Student: Which surface of the target, a bacterial 8-oxo-dGTP diphosphatase, does this 72-residue minibinder cover?

Target: MNIISVSAGIILNDRKEILLTERISTDKIFSGWEFPGGKLEKDENAEQALIRELKEELNVLVKVESYCLDAIHHYPNISVNLTAFYCRIVSGEPNLIVHNGLKWVKYNELLSYQLLPADIPIAKKIIEDFKNAKN

Starting binder: DMAGLNARIDYEILRILLNQSKDPKRRKAVLRQMVTYEKKFEKLAKAGDEYVKEYMAKDEGILRGVKEELAQ

This is the structural model for those sequences.
Amino acid sequence: MNIISVSAGIILNDRKEILLTERISTDKIFSGWEFPGGKLEKDENAEQALIRELKEELNVLVKVESYCLDAIHHYPNISVNLTAFYCRIVSGEPNLIVHNGLKWVKYNELLSYQLLPADIPIAKKIIEDFKNAKN
Amino acid sequence: DMAGLNARIDYEILRILLNQSKDPKRRKAVLRQMVTYEKKFEKLAKAGDEYVKEYMAKDEGILRGVKEELAQ
Repeated sequence: MNIISVSAGIILNDRKEILLTERISTDKIFSGWEFPGGKLEKDENAEQALIRELKEELNVLVKVESYCLDAIHHYPNISVNLTAFYCRIVSGEPNLIVHNGLKWVKYNELLSYQLLPADIPIAKKIIEDFKNAKN
Repeated sequence: DMAGLNARIDYEILRILLNQSKDPKRRKAVLRQMVTYEKKFEKLAKAGDEYVKEYMAKDEGILRGVKEELAQ
């Protein structure tokens, strides 16, 4: 079984909104929203990969604040292990380098977006974390 | 660079859509998109994407099946 290690960023702004990014297939047959990030390279840990990928993809520098979860998703021919972290932007503004769209989303609206399959467990964990923090 | 992995994940999502599609016209639309992604993989591999090079080397038989079904 092929397992690809990927980091994902739960980027919060000062309003506690979370950044989702959109991918659309070439002929727009599907679109999906995701937490931005990327594949780990050799000798990187997941935090290092996240920081590098967010600079490349969104032209932002982030500070990783805390671990959220690991979520494994099994696509038909590969599996992806997403290691997700809460983070904040310390420099730059997100822009559309590789994505089709950007949206700052309240935590309780995350599941109203058509998330990519692998990102759904992350959204559920965020909702749980925000509910617990209200207590 | 995430272009190769993103294209591969998109291709896997298309396979899910194909497996769920019963309508012949919908199936052909998904298959045509998968062929478009095969051309994208070729371009990425030629541009030096190591992930795509490795993927295409291992997955050649699966890509052929898509073209064969589309030709029916």

Tutor: It covers a charged patch and the flanking loops, which carry aromatic and aliphatic side chains. The binder's first helix makes most of the contacts. All structures and binding effects here are computed predictions, not measurements.

Student: What does Ile9→Val + Tyr37→Phe do? In helix 1, Ile9 rests on target Tyr75; in helix 2, Tyr37 touches target Ser25 and hydrogen-bonds to the Thr26 backbone.

Tutor: It ranks worse, so the start remains the running best. The variant cannot be placed reliably on the target. A shorter side chain and a missing hydroxyl could both contribute.

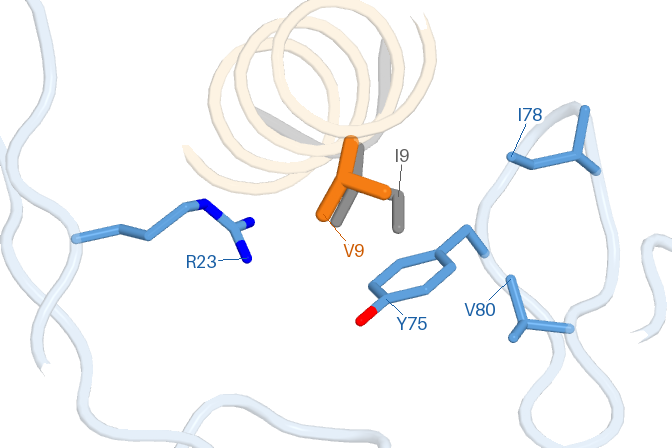
Ile9→Val, overlaid on the earlier pose near target Tyr75 and Ile78, with the old side chain gray, the new one orange and target residues blue. The close-ups each come from a single predicted structure, whose polar contacts are dashed; the text counts only contacts that most of the models share.

Student: And Met2→Gln, in the opening loop, where methionine lies against target Gly38, Lys39 and Glu53?

Tutor: A predicted gain, and it is kept. Glutamine hydrogen-bonds to Glu53 and the Lys39 backbone, probably satisfying polar groups that methionine only covers.

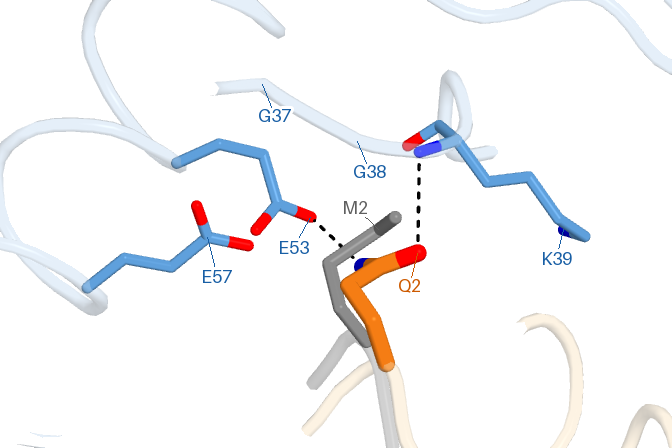
Met2→Gln beside target Gly38, Lys39 and Glu53.

Student: Next is Gln2→Ser + Val30→Ile + Gln33→Ala. Gln2 makes those bonds; in helix 2, Val30 has no stable contact and Gln33 touches target Ile29.

Tutor: The calculation favors it, so all three carry forward. Ser2 keeps both bonds, Ile30 grazes target Ile29, and Ala33 meets target Asp27. Serine may bond with less flexibility to lose, but its contribution is not isolated.

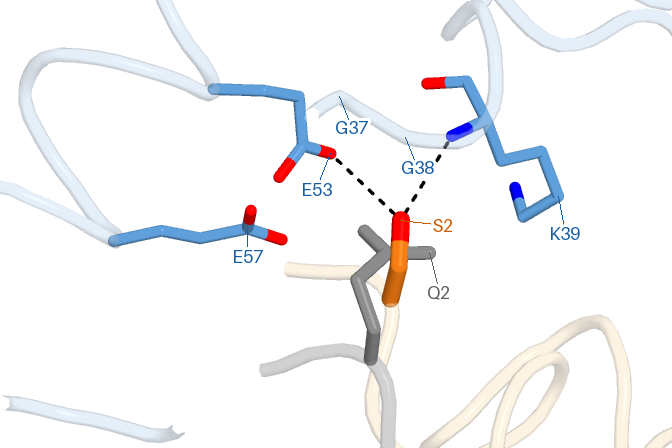
Gln2→Ser beside target Lys39 and Glu53.

Student: What about Arg8→Ile + Arg15→Leu in helix 1? Arg8 bonds to the backbone of target Asn77 and touches Ile78; Arg15 leans on target Pro76.

Tutor: The pair is expected to enhance affinity and joins the running best. Ile8 sits against target Ile78, as binder Tyr55 now does, and Leu15 against Pro76. Nonpolar side chains plausibly suit this loop better.

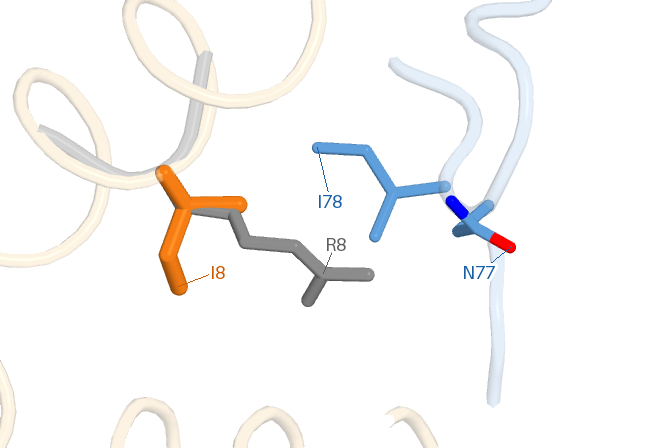
Arg8→Ile near target Asn77 and Ile78.

Student: And Ile13→Arg, where isoleucine contacts target Phe30?

Tutor: That is a predicted loss. Arginine reaches target Phe30 and Leu116 but lies near target Arg23, which loses a hydrogen bond to binder Asn6. Charge repulsion is the likely cost.

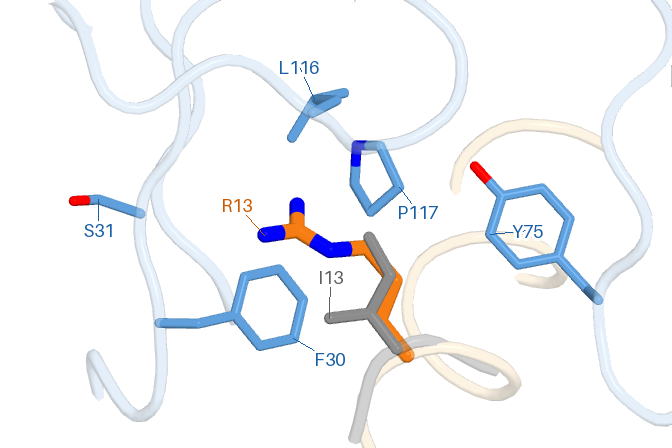
Ile13→Arg near target Phe30 and Leu116.

Student: Tyr37 touches target Ser25 and Thr26, bonding to the latter's backbone. How does Tyr37→Trp fare?

Tutor: It is disfavored. Tryptophan touches both residues but loses the bond, suggesting that tyrosine's hydroxyl matters more than ring size.

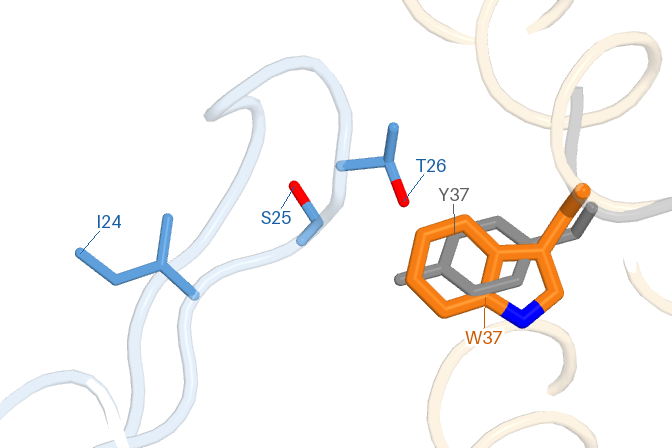
Tyr37→Trp beside target Ser25 and Thr26.

Student: What of Lys58→Ala in helix 3, where lysine only brushes target Asn2 and Asn77?

Tutor: The ranking is essentially unchanged, and Lys58 stays. Alanine makes no lasting contact, so those light touches seem dispensable.

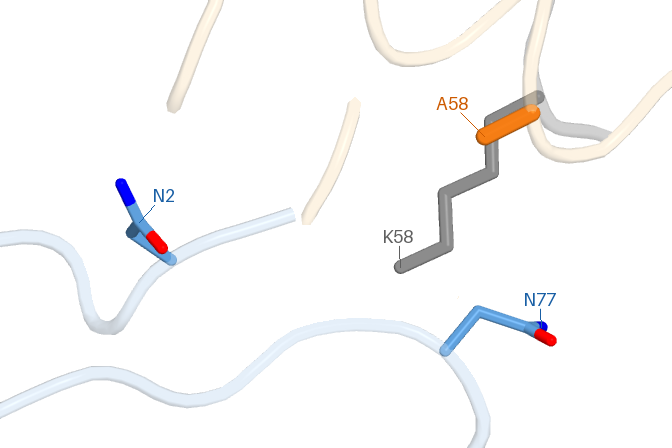
Lys58→Ala near target Asn2 and Asn77.

Student: Then Asp1→Asn + Ser2→Gln + Leu14→Ile? Asp1's backbone bonds to target Glu41, Ser2 bonds to target Lys39 and Glu53, and Leu14 covers target Ile29 and Phe30.

Tutor: This is expected to reduce affinity. Ile14 keeps both partners, but Asn1 disengages and Gln2 this time misses Glu53. Weaker anchoring of the binder's tip may be responsible, though the effects cannot be separated.

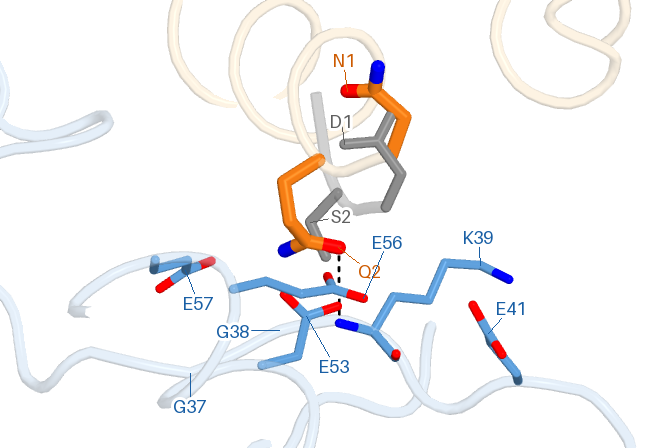
Asp1→Asn + Ser2→Gln near target Lys39, Glu41 and Glu53.

Student: And Asp10→Tyr + Leu17→Gly? Both original residues touch target Phe30, and Asp10 forms a salt bridge with target Arg23.

Tutor: It ranks worse. Tyr10 spreads over more surface and bonds to the Arg23 backbone, but the salt bridge goes. Gly17 loses Phe30 and may also loosen the helix. Either substitution could be costly.

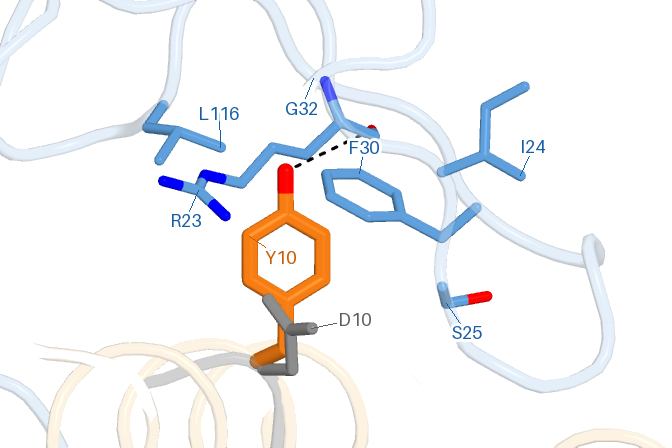
Asp10→Tyr among target Arg23, Ser25, Phe30 and Leu116.

Student: Glu12 lies along target Tyr75 through Ile78, bonding to Asn77's side chain and backbone. What happens with Glu12→Tyr?

Tutor: A large predicted loss. Tyrosine retains a bond to Asn77 but loses the backbone bond and Ile78, while binder Ser2 loses its bonds too. The bulky ring may shift the whole binder.

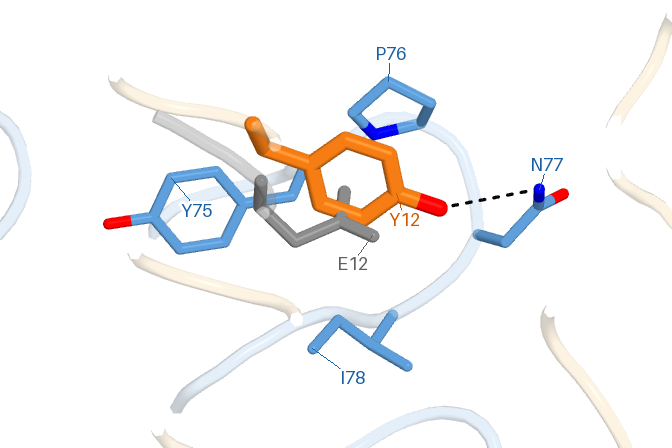
Glu12→Tyr against target Tyr75, Pro76, Asn77 and Ile78.

Student: How about Ala33→Leu, where alanine sits against target Asp27?

Tutor: The calculation disfavors it. Leucine contacts target Ile29 instead, and target Thr26 loses its contact with binder Thr36 and its bond to Tyr37. Extra bulk probably displaces helix 2.

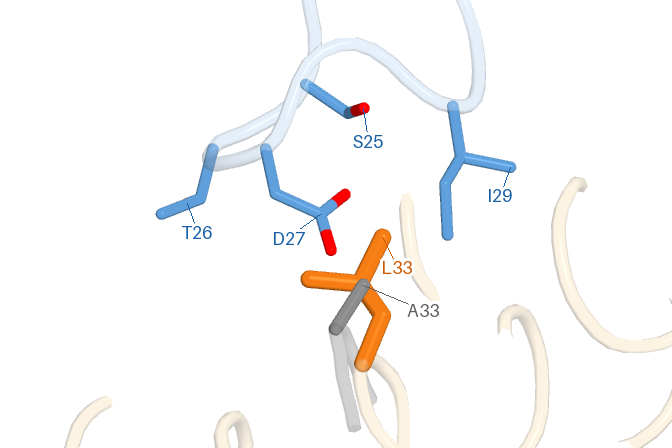
Ala33→Leu near target Thr26, Asp27 and Ile29.

Student: And Asp10→Leu + Tyr55→Asn? Asp10 pairs with target Arg23, while Tyr55 in helix 3 touches target Ile78.

Tutor: Predicted affinity falls. Leu10 touches target Arg23 and Phe30 without a salt bridge, and Asn55 scarcely reaches Ile78. Both variants lacking Asp10 suggest its charge matters, although each includes a second substitution.

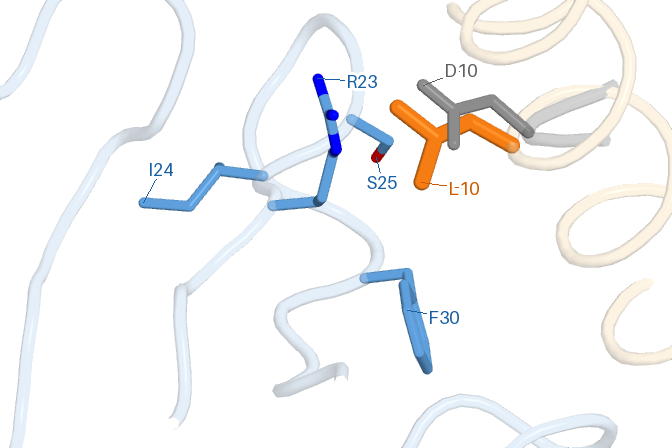
Asp10→Leu beside target Arg23 and Phe30.

Student: Consider Leu5→Gln + Asn6→Glu + Ile30→Tyr. Leu5 rests on target Ile4 and Lys39, Asn6 hydrogen-bonds to target Arg23, and Ile30 skims target Ile29.

Tutor: This ranks far worse. Gln5 keeps its neighbors and Tyr30 meets Ile29, but Glu6 approaches target Glu34 and Glu57, and binder Ser2 loses its bonds. Repulsion between acids and poorer nonpolar packing at position 5 are both plausible causes.

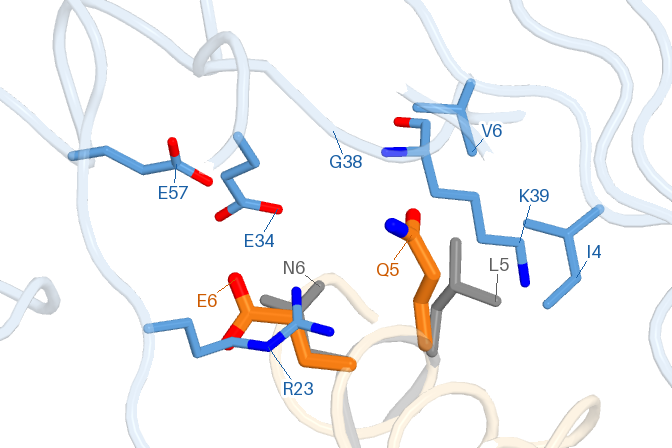
Leu5→Gln + Asn6→Glu near target Ile4, Arg23, Glu34 and Glu57.

Student: What about Asn6→Ser + Glu54→Lys? Asn6 bonds to target Arg23, and Glu54 in helix 3 hardly reaches target Met1.

Tutor: It comes out about level and is not kept. Ser6 preserves the Arg23 bonds and Lys54 has no stable contact, which may explain the tie.

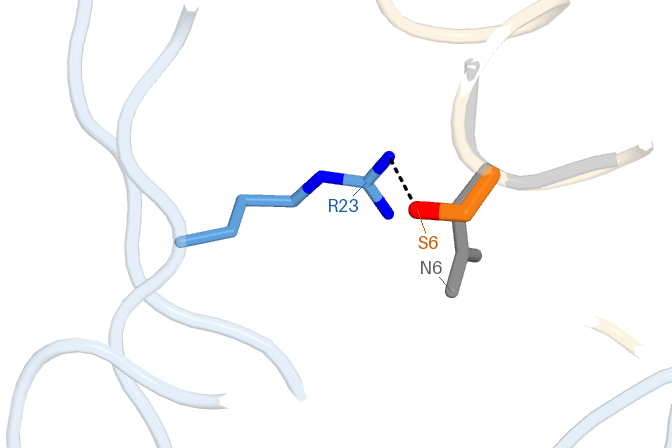
Asn6→Ser beside target Arg23.

Student: And Lys58→Thr, at the lysine that brushes target Asn2 and Asn77?

Tutor: No appreciable change is predicted, so lysine remains. Threonine, like alanine, holds no target contact, consistent with a peripheral position.

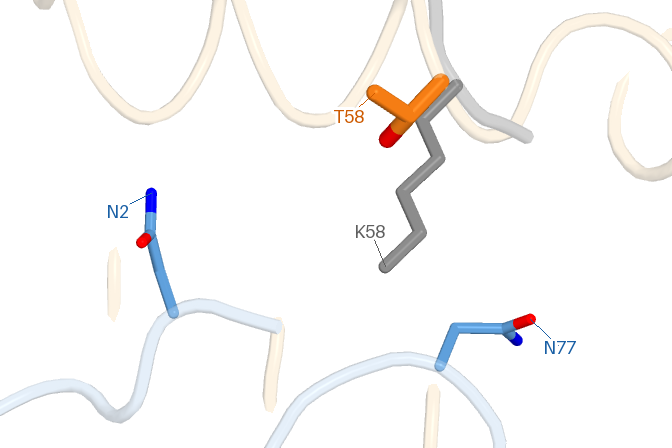
Lys58→Thr near target Asn2 and Asn77.

Student: What does Asn6→Asp do, given asparagine's bonds to target Arg23?

Tutor: It ranks about the same, and Asn6 stays. Aspartate forms a salt bridge with Arg23 but sits near target Glu57, so attraction and repulsion may cancel.

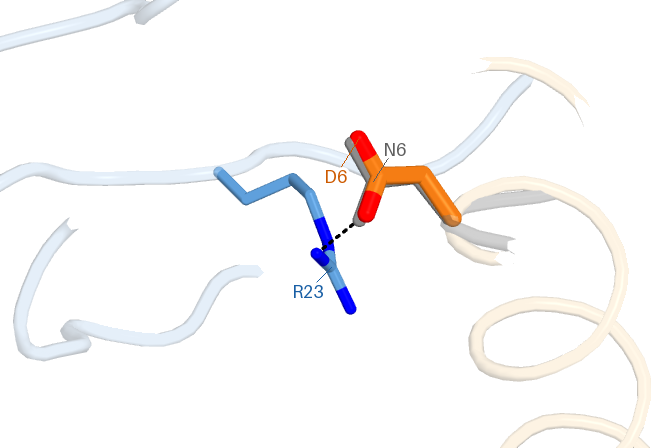
Asn6→Asp beside target Arg23.

Student: And Ile30→Glu, where isoleucine just reaches target Ile29?

Tutor: It is expected to reduce affinity. Glutamate lies against Ile29, perhaps a poor neighbor for a charge, but the contacts offer no clear explanation.

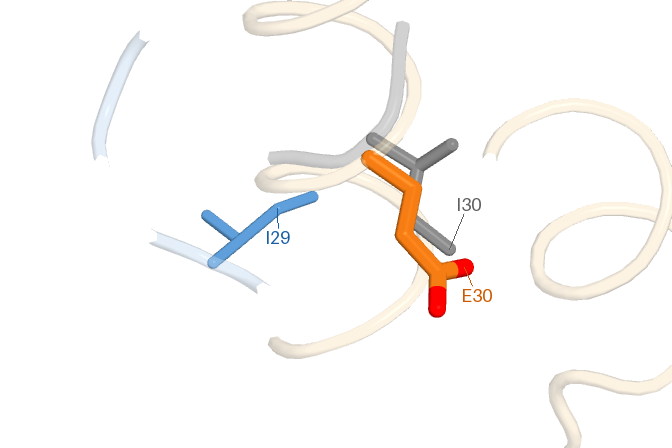
Ile30→Glu beside target Ile29.

Student: How does Asp59→Asn fare in helix 3, where aspartate grazes target Asn77?

Tutor: It ranks better and is kept. Asn59 settles against Asn77, although binder Asn6 loses a bond to target Arg23. A neutral amide may be easier to bury there than a charge.

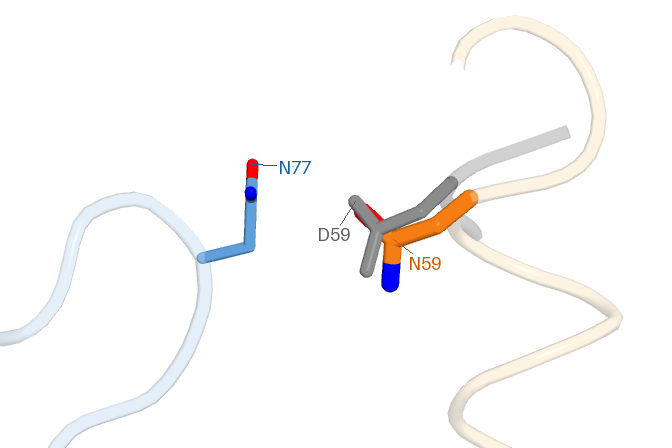
Asp59→Asn beside target Asn77.

Student: Which design is best overall?

Tutor: That last variant, which ranks far better than the start. It carries Met2→Ser + Arg8→Ile + Arg15→Leu + Val30→Ile + Gln33→Ala + Asp59→Asn.

Final binder: DSAGLNAIIDYEILLILLNQSKDPKRRKAILRAMVTYEKKFEKLAKAGDEYVKEYMAKNEGILRGVKEELAQ

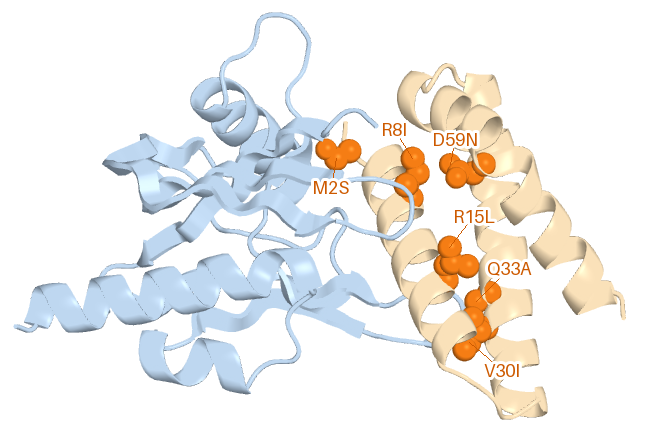
The final complex, with the target pale blue, the binder pale orange and side chains that differ from the start as orange spheres.

Student: So what does this target want from a binder?

Tutor: The predictions favor well-placed polar anchors: Ser2 for target Lys39 and Glu53, Asp10 for target Arg23, Glu12 for target Asn77, and Tyr37's hydroxyl for the target's Thr26 backbone. Around them, they favor nonpolar side chains along helix 1, with positions 8, 9 and 15 facing target Tyr75 through Ile78, and 13, 14 and 17 facing target Phe30. Position 33 does best small, and 59 as a neutral amide. Several of these preferences rest on combined substitutions. Position 6 tolerates short polar residues, and 58 seems indifferent.

The calculations argue against positive charge at 13, glutamate at 30, bulk at 12 or 33, and giving up a polar anchor for more nonpolar contact.